# Minibinder swaps against a bacterial NADPH:quinone reductase

A tryptophan on a loop is the most distinctive residue of this site on a bacterial NADPH:quinone reductase. Every structure and binding call here comes from prediction, and none has been measured.

Target sequence: MRAVIINEYGDKNVLVEQELPKPEIKPNQVLVEVYATSVNPIDWKLRAGYLKQMLDWSFPIILGWDVAGKIVEIGSEVKNYQVGDEIFARPDTTAAGTYAEFTAVDEELLAKKPSNLTFEEAASIPLAGLTAWQCLVDNTKVKKGDKVLIQAGAGGVGSMAIQMAKHLGAYVATTASEKNEAYVKELGADEFINYRTQQFEDELSDYDAVIDTMGGDILNKSFQVLKPGGRLVTIAGQPDEALAEKHQVTASSYWLTPDGKQLSELGELLEKGTLKPQVGHVFDFSEEALQEAHELSETHHAKGKIVIKVK

Starting binder, 65 residues: MKELKKAFMQHVLGDGPIDPESYVEMFERNGLDDKYILKALLKIKDPQEFATAASKAILAFEKSQ

Predicted starting complex, target first:
């Protein structure tokens, strides 16, 4: 099979195309013919070797942990899927990722692809969609009538989080650049803060929840937005405990759990049109295209999701 | 011990930039509180260099437990 792999850690130029054997599947797995994958910050962080001392991985490494495609083989213990099924998934983070024509995925991580989505649209959802949903539902427990601030509303996670928070019945504020004001309002944002010309911590108060994707100074300033008893989650660092105590806020760092059942629930929202995929960029499947896609992801300024069309 | 390693890996893999101060605070809460190690980590500006050095510190701490 064709794959785009790394043989060493480094910058985008370590991404190279190579012929590899198709993956073998375990009894609880399916073999997926990859139609689309997506690029996430985890991809270039692991490419760069951020965790090379903590991972027991051998080269070549296939990156990517978002997939949409067709099942072409099932393991002996697979019960709920069959060959020819169209699926999407956030596979477990292994060295045999989704930058390839085929990938193995645990049955429990699969969901049926919504029939109204393209494979490119479906591949944009699993990682970012589960992250946003778990932050809103499992961590901050957003309810109807809550006021929610979503940082970076034009990003991959932010654009899903706006729509999900509106579905939950929240009042939604978001930060973005001026060029993205119309976009985030179209997603359902009730309030727009231009982060270049405004101080969100001076404009917003008495919020119930903050979803932070920025970290650092933005994370620290977000405590001022919350009322006592408010909830803060970040996916970009560790909350300051002294600030949490001062503001009487429950704050946590959150890490996504791959989950096929939750992904199926998101699939129902996607099929109904309640949640709409936000594909901002589409690249072909080649070493050059993935190098460009990684460069774009590393800017932190991609609008929506970066998708790779494999087939 | 597994908790500190797991928590650090999860934070590195997140969407946002690496913030050395927040990681150092996490290390202290989990018993990795050697002031010379933590001060050395806070001097590292490059995110990849920080992640590499922090990984070494965590693995050394785990072996000492």
């Amino acid at each position: 099979m064709r794959a785009v792999i790394i043989n060493e850690y480094g910058d985008k130029n370590v991404l190279v195309e190579q012929e590899l054997p198709k993956p073998e599947i375990k009894p609880n797995q399916v073999l997926v013919e990859v139609y689309a994958t997506s690029v996430n910050p985890i991809d270039w962080k692991l490419r760069a070797g951020y965790l090379k001392q903590m991972l027991d991985w051998s080269f070549p490494i296939i990156l990517g942990w978002d997939v949409a495609g067709k099942i072409v083989e099932i393991g002996s213990e697979v019960k709920n899927y069959q060959v020819g099924d169209e699926i999407f998934a956030r596979p477990d983070t292994t060295a045999a990722g989704t930058y390839a024509e085929f990938t193995a995925v645990d049955e429990e991580l699969l969901a049926k692809k919504p029939s109204n989505l393209t494979f490119e649209e479906a591949a944009s959802i699993p990682l970012a969609g589960l992250t946003a949903w778990q932050c809103l539902v499992d961590n901050t427990k957003v309810k109807k009538g809550d006021k929610v601030l979503i940082q970076a509303g034009a990003g991959g996670v932010g654009s899903m989080a706006i729509q999900m928070a509106k579905h939950l019945g929240a009042y939604v504020a978001t930060t973005a650049s001026e060029k993205n004001e119309a976009y985030v309002k179209e997603l359902g944002a009730d309030e727009f803060i231009n982060y270049r010309t405004q101080q969100f911590e001076d404009e917003l108060s008495d919020y119930d929840a903050v979803i932070d994707t920025m970290g650092g100074d933005i994370l620290n300033k977000s405590f001022q937005v919350l009322k006592p008893g408010g909830r803060l989650v970040t996916i970009a660092g560790q909350p300051d405990e002294a600030l949490a105590e001062k503001h009487q806020v429950t704050a946590s760092s959150y890490w996504l759990t791959p989950d096929g059942k939750q992904l199926s629930e998101l699939g129902e929202l996607l099929e109904k049109g309640t949640l709409k995929p936000q594909v901002g960029h589409v690249f072909d499947f080649s070493e050059e295209a993935l190098q460009e896609a990684h460069e774009l992801s590393e800017t932190h300024h991609a609008k929506g999701k970066i998708v790779i069309k494999v087939k | 011990m597994k908790e500190l390693k797991k928590a650090f890996m999860q934070h590195v893999l997140g969407d946002g930039p690496i913030d050395p101060e927040s990681y150092v605070e996490m290390f202290e809460r989990n018993g990795l509180d050697d002031k010379y190690i933590l001060k050395a980590l806070l001097k590292i500006k490059d995110p990849q260099e920080f992640a590499t050095a922090a990984s070494k510190a965590i693995l050394a701490f785990e072996k000492s437990q």

At the start, the binder's first helix lies against target Leu51, Met54 and Trp255, and the following loop hydrogen-bonds to target Lys45 and Ile235. Helix 2 meets target Gln238, while helix 4 runs along target Tyr50, Gln53 and Met54. All swaps are in the binder, and each step is compared with the working design, the best so far.

## Step 1: F8M, L13A, S22N

The predicted binding call for F8M, L13A and S22N is a loss. No reliable pose emerges. In helix 1, binder Phe8 had covered target Leu51 and Met54, and binder Leu13 had met target Ile42, Leu46, Leu51 and Trp255. Binder Ser22 had bonded to the target's Gln238 backbone. Poorer nonpolar packing is a possible cause, but no swap is isolated. The starting binder remains the working design.

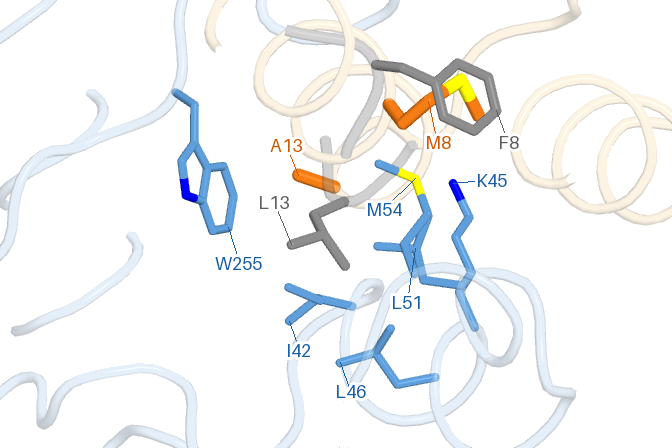
L13A and F8M near target Ile42, Leu46, Leu51, Met54 and Trp255, with old side chains gray, new ones orange and target residues blue. Here and below, any dashes link polar atoms that lie close in one sampled model; the discussion ignores those that don't recur across predictions.

## Step 2: E25L, A51T, T52N

With E25L, A51T and T52N in place, predicted binding is much stronger. Binder Glu25, in helix 2, had sat near the like charge of target Asp240; leucine removes that pairing and rests on target Gln238. In helix 4, binder Thr51 keeps alanine's contact with target Tyr50, and Asn52 hydrogen-bonds to target Gln53, which threonine only grazed. Less repulsion and new bonding may both contribute. All three swaps carry forward.

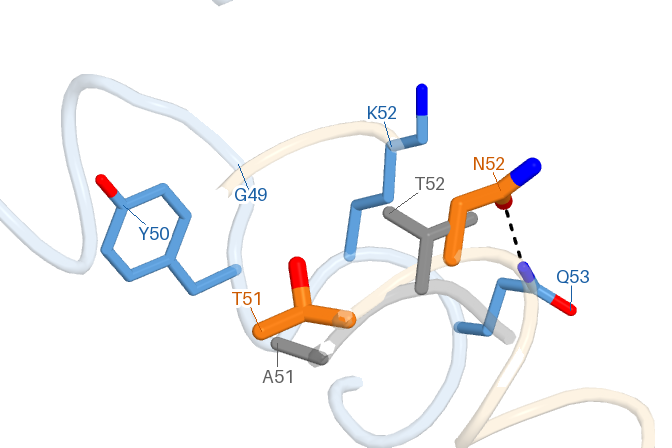
T52N and A51T beside target Gly49, Tyr50, Lys52 and Gln53.

## Step 3: F8L, P17E, I18K

The binder receives F8L, P17E and I18K, and predicted binding declines sharply. The complex cannot be modelled with confidence. Binder Phe8 loses its ring, and charges replace two loop residues: Pro17, which skimmed target His300, and Ile18, which lay against target Tyr50. Lost packing or a looser loop could be responsible. The swaps are dropped.

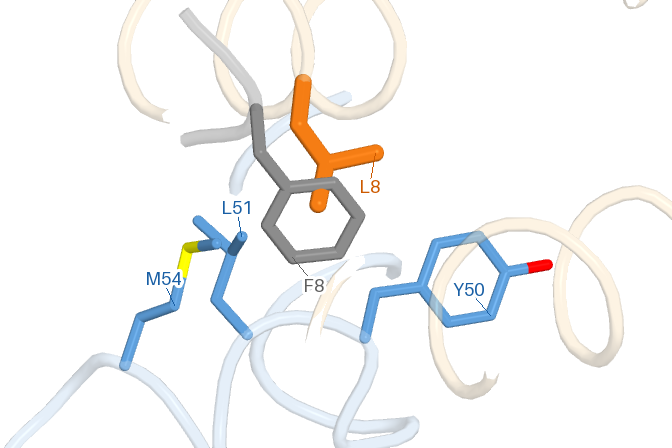
F8L with target Tyr50, Leu51 and Met54.

## Step 4: G14S, Q48E, T51A

For G14S, Q48E and T51A, the computed call is a loss. In the binder loop, Ser14 keeps glycine's backbone bond to target Lys45, adds a bond to the target's Ile235 backbone and touches target Trp255. Binder Glu48 gives up glutamine's bond to the target's Ala48 backbone and, like binder Ala51, lies on target Tyr50. Binder Leu25 leaves target Gln238. With gains and losses mixed, the contacts do not explain the decline. The working design stands.

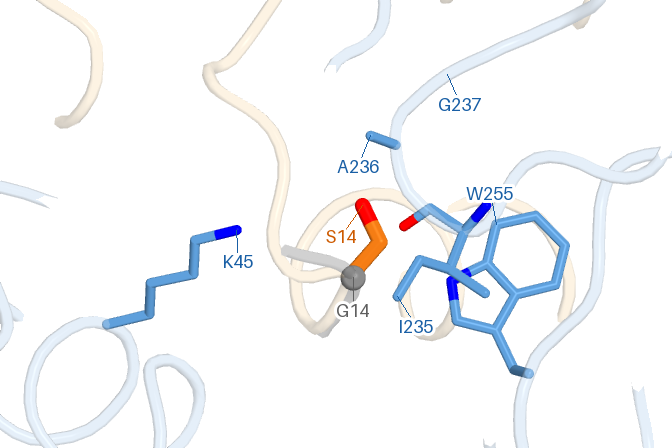
G14S among target Lys45, Ile235, Gly237 and Trp255.

## Step 5: K5F, F8M, I18V

With K5F, F8M and I18V, binding is predicted to be much weaker. There is no trustworthy pose. Binder Lys5 and Phe8 had both leaned on target Met54, and Ile18 on target Tyr50. Every replacement of Phe8 has now accompanied an uncertain pose, which suggests its ring matters, although it never changes alone. None of these swaps is kept.

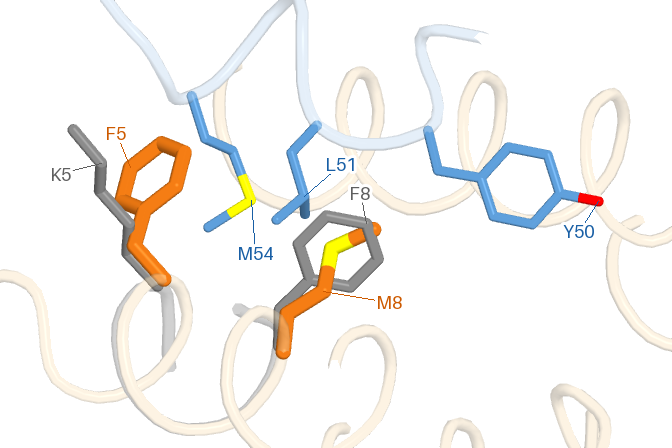
F8M and K5F beside target Tyr50, Leu51 and Met54.

## Step 6: D15Y

A single swap, D15Y, is made, and predicted binding improves. In the binder loop, Asp15 had touched target Ile235 and bonded to it backbone to backbone. Tyrosine keeps both interactions and also reaches target Pro41, Leu127, Val157 and Trp255. These largely nonpolar surroundings probably suit a ring better than a carboxylate, which is costly to strip of water. Tyr15 joins the working design.

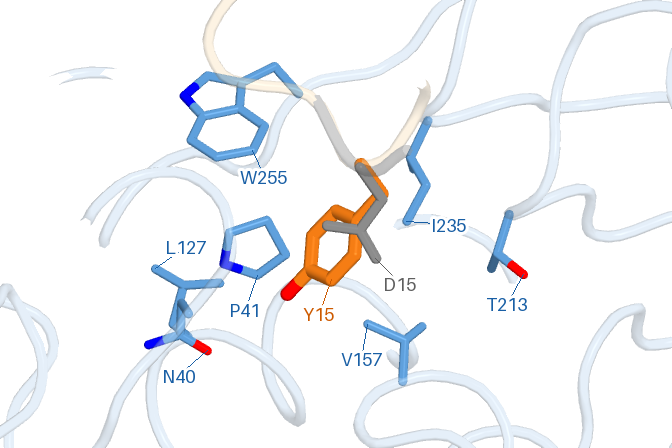
D15Y among target Pro41, Leu127, Val157, Ile235 and Trp255.

## Step 7: Y15F, D19E, L25Q

The modelled binding call for Y15F, D19E and L25Q is a loss. Binder Phe15 retains tyrosine's partners except target Trp255, and position 19 still only brushes target Gly216. Binder Gln25 gives up leucine's packing against target Gln238 and Asp240. Binder His11 and Ser22 also lose hydrogen bonds, so the missing hydroxyl cannot be singled out. The swaps are set aside.

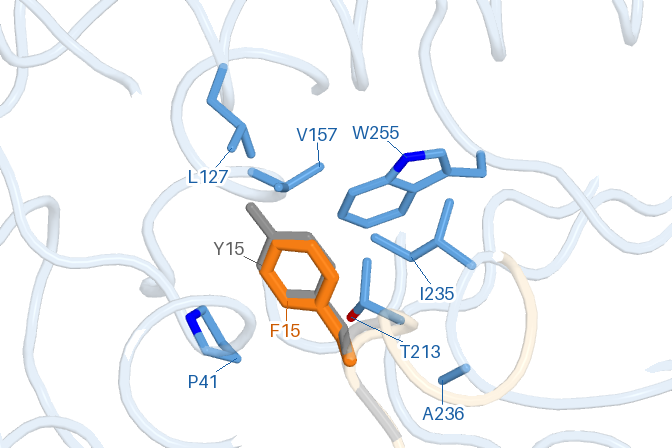
Y15F with target Pro41, Leu127, Val157, Ile235 and Trp255.

## Step 8: M26L

With M26L in place, predicted binding is weaker. Either side chain, in helix 2, touches target Gln238. Elsewhere, binder Arg29 gains hydrogen bonds, but binder His11 loses its bonds to target Gly237 and Ser253, and binder Tyr15 parts from target Trp255. Branched leucine may seat the binder differently from flexible methionine. Met26 stays.

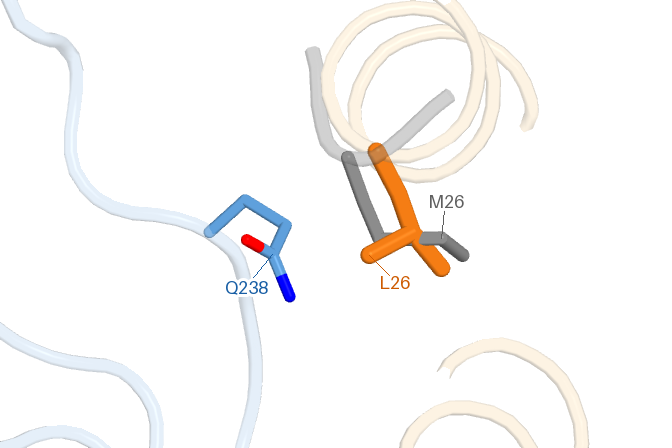
M26L next to target Gln238.

## Step 9: Y15K, S22A, S55A

The binder takes Y15K, S22A and S55A, and the computed outcome is a large decline. Binder Lys15 holds on to target Pro41 and Ile235 but loses Leu127, Val157 and Trp255. Binder Ala22 cannot make serine's bond to the target's Gln238 backbone, while Ala55 adds contact with target Met54. A charge in nonpolar surroundings and the lost bond are both plausible costs. Nothing carries forward.

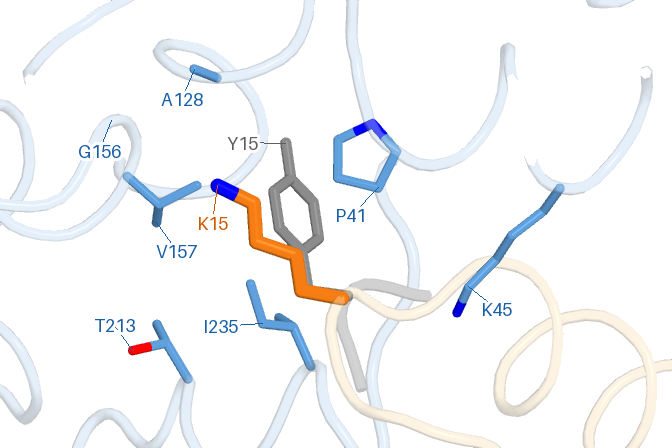
Y15K near target Pro41, Lys45, Val157 and Ile235.

## Step 10: Q10E, L13F, N52D

For Q10E, L13F and N52D, the predicted call is a gain. Binder Glu10 stays on target Trp255, and Phe13 offers a larger surface to leucine's former partners, target Ile42, Leu46, Leu51 and Trp255. Binder Asp52 keeps its backbone bond to target Gln53 and trades the side-chain bond for a salt bridge with target Lys52. Charge pairing or fuller packing may outweigh binder Tyr15 slipping off target Trp255. All three enter the working design.

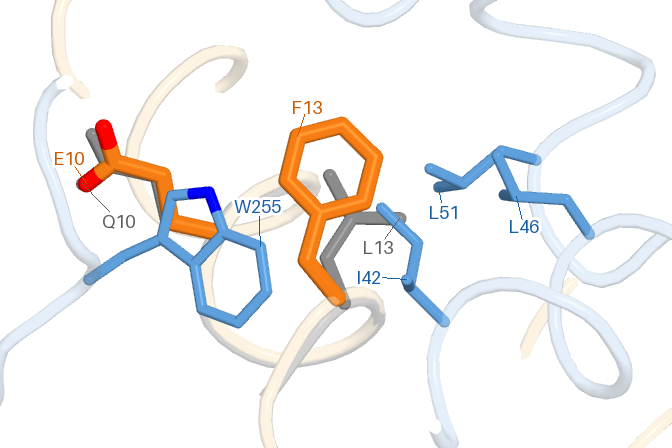
L13F and Q10E with target Ile42, Leu46, Leu51 and Trp255.

## Step 11: S55K

With S55K alone, modelled binding is far weaker. No dependable pose is found. Binder Ser55, in helix 4, had sat against target Gln53, and a long, charged side chain probably does not fit there. Serine is retained.

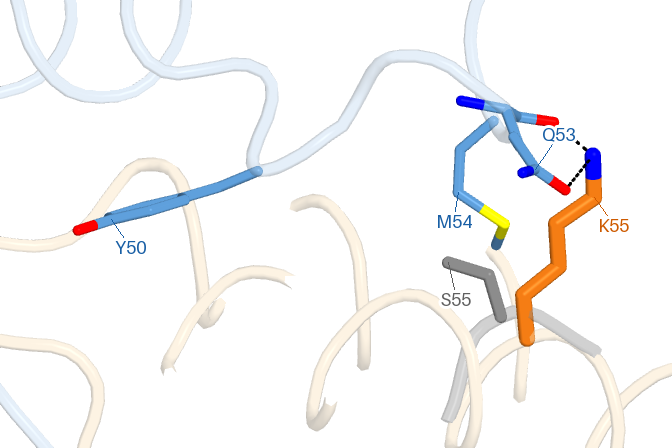
S55K beside target Tyr50, Gln53 and Met54.

## Step 12: L59F

The swap L59F is made, and predicted binding is essentially unchanged. Binder Leu59, late in helix 4, touches target Met54; phenylalanine also reaches target Gln53. The extra surface appears to add little, and leucine stays.

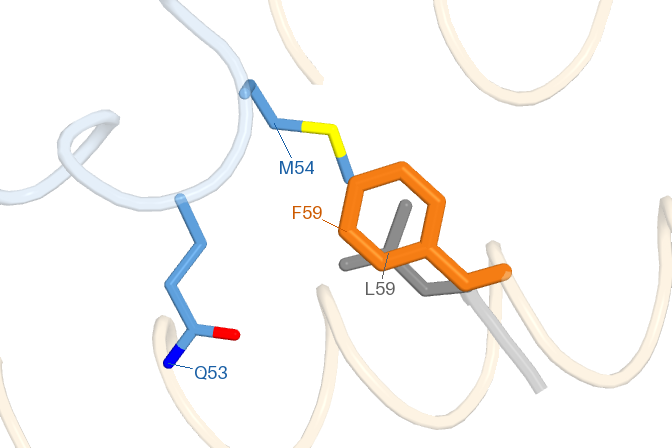
L59F against target Gln53 and Met54.

## Step 13: M9A, F13K, G16R

The computed call for M9A, F13K and G16R is a large loss. The binder's placement becomes uncertain. Alanine shortens binder Met9, which covered target Leu51 and Met54, and lysine brings charge to Phe13's nonpolar patch. Arginine adds bulk and positive charge where binder Gly16 bonded to target Lys45. Any of these could hurt, and all are dropped.

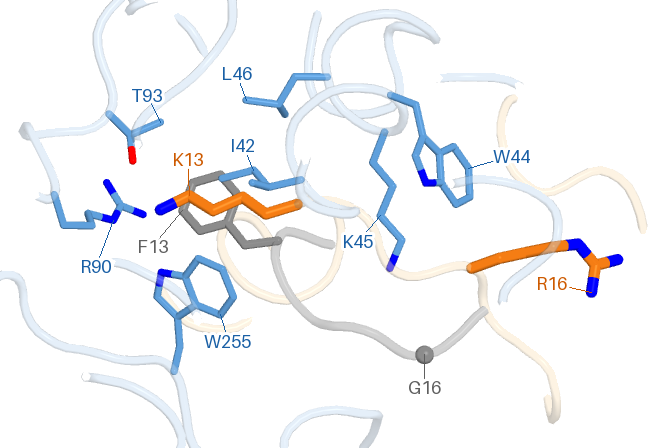
F13K and G16R laid onto the earlier design's pose, near target Ile42, Lys45, Leu46 and Trp255.

## Step 14: F13A, Y15P, Q48E

With F13A, Y15P and Q48E, predicted binding is about the same. Binder Ala13 loses target Leu46 and Leu51, while Pro15 loses target Leu127, Val157 and the backbone bond to Ile235. Binder Glu48 exchanges a bond to the target's Gly49 backbone for a salt bridge with target Lys52. That bridge may compensate, but the contacts do not fully explain the tie. The working design is unchanged.

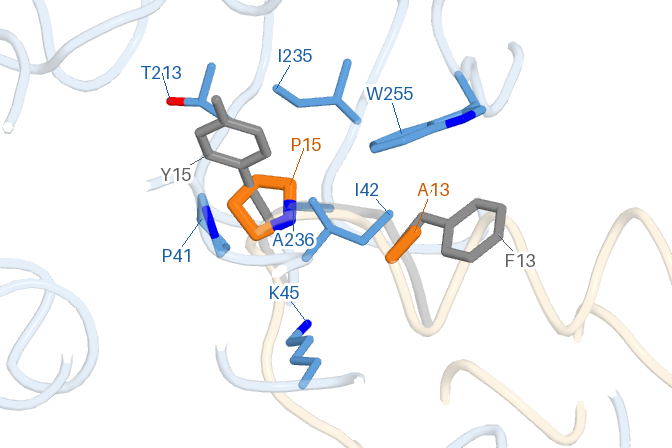
Y15P and F13A near target Pro41, Ile42, Ile235 and Trp255.

## The best design

The design from step 10 is the overall best, carrying Q10E, L13F, D15Y, E25L, A51T and T52D. It has a confidently modelled interface and is predicted to bind far better than the start.

Its sequence: MKELKKAFMEHVFGYGPIDPESYVLMFERNGLDDKYILKALLKIKDPQEFTDAASKAILAFEKSQ

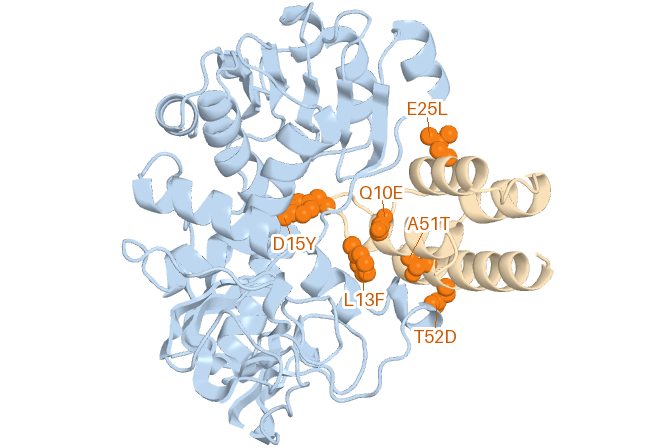
The whole final complex, with the target pale blue, the binder pale orange and side chains that differ from the start as orange spheres.

## What this target wants

The predictions favor nonpolar cover for target Leu51 and Met54 from binder Phe8 and Met9, and for target Tyr50 from binder Val12 and Ile18. Binder Phe13 and Tyr15 suit the nonpolar patches around target Ile42 and Ile235, though neither ring is indispensable: alanine and proline are tolerated together alongside Q48E. Binder Gly14 and Gly16 hold target Lys45 through their backbones.

Around target Gln238, the favored binder has hydrogen-bonding His11 and Ser22, uncharged Leu25 and flexible Met26. Its Arg29 pairs with target Glu241, and its Asp52 with target Lys52.

The clearest swaps to avoid are lysine at binder position 55 and leucine at 26, each tested alone. Grouped swaps also argue, less firmly, against replacing Phe8, placing lysine at 13, 15 or 18, or leaving an acid at 25 beside target Asp240.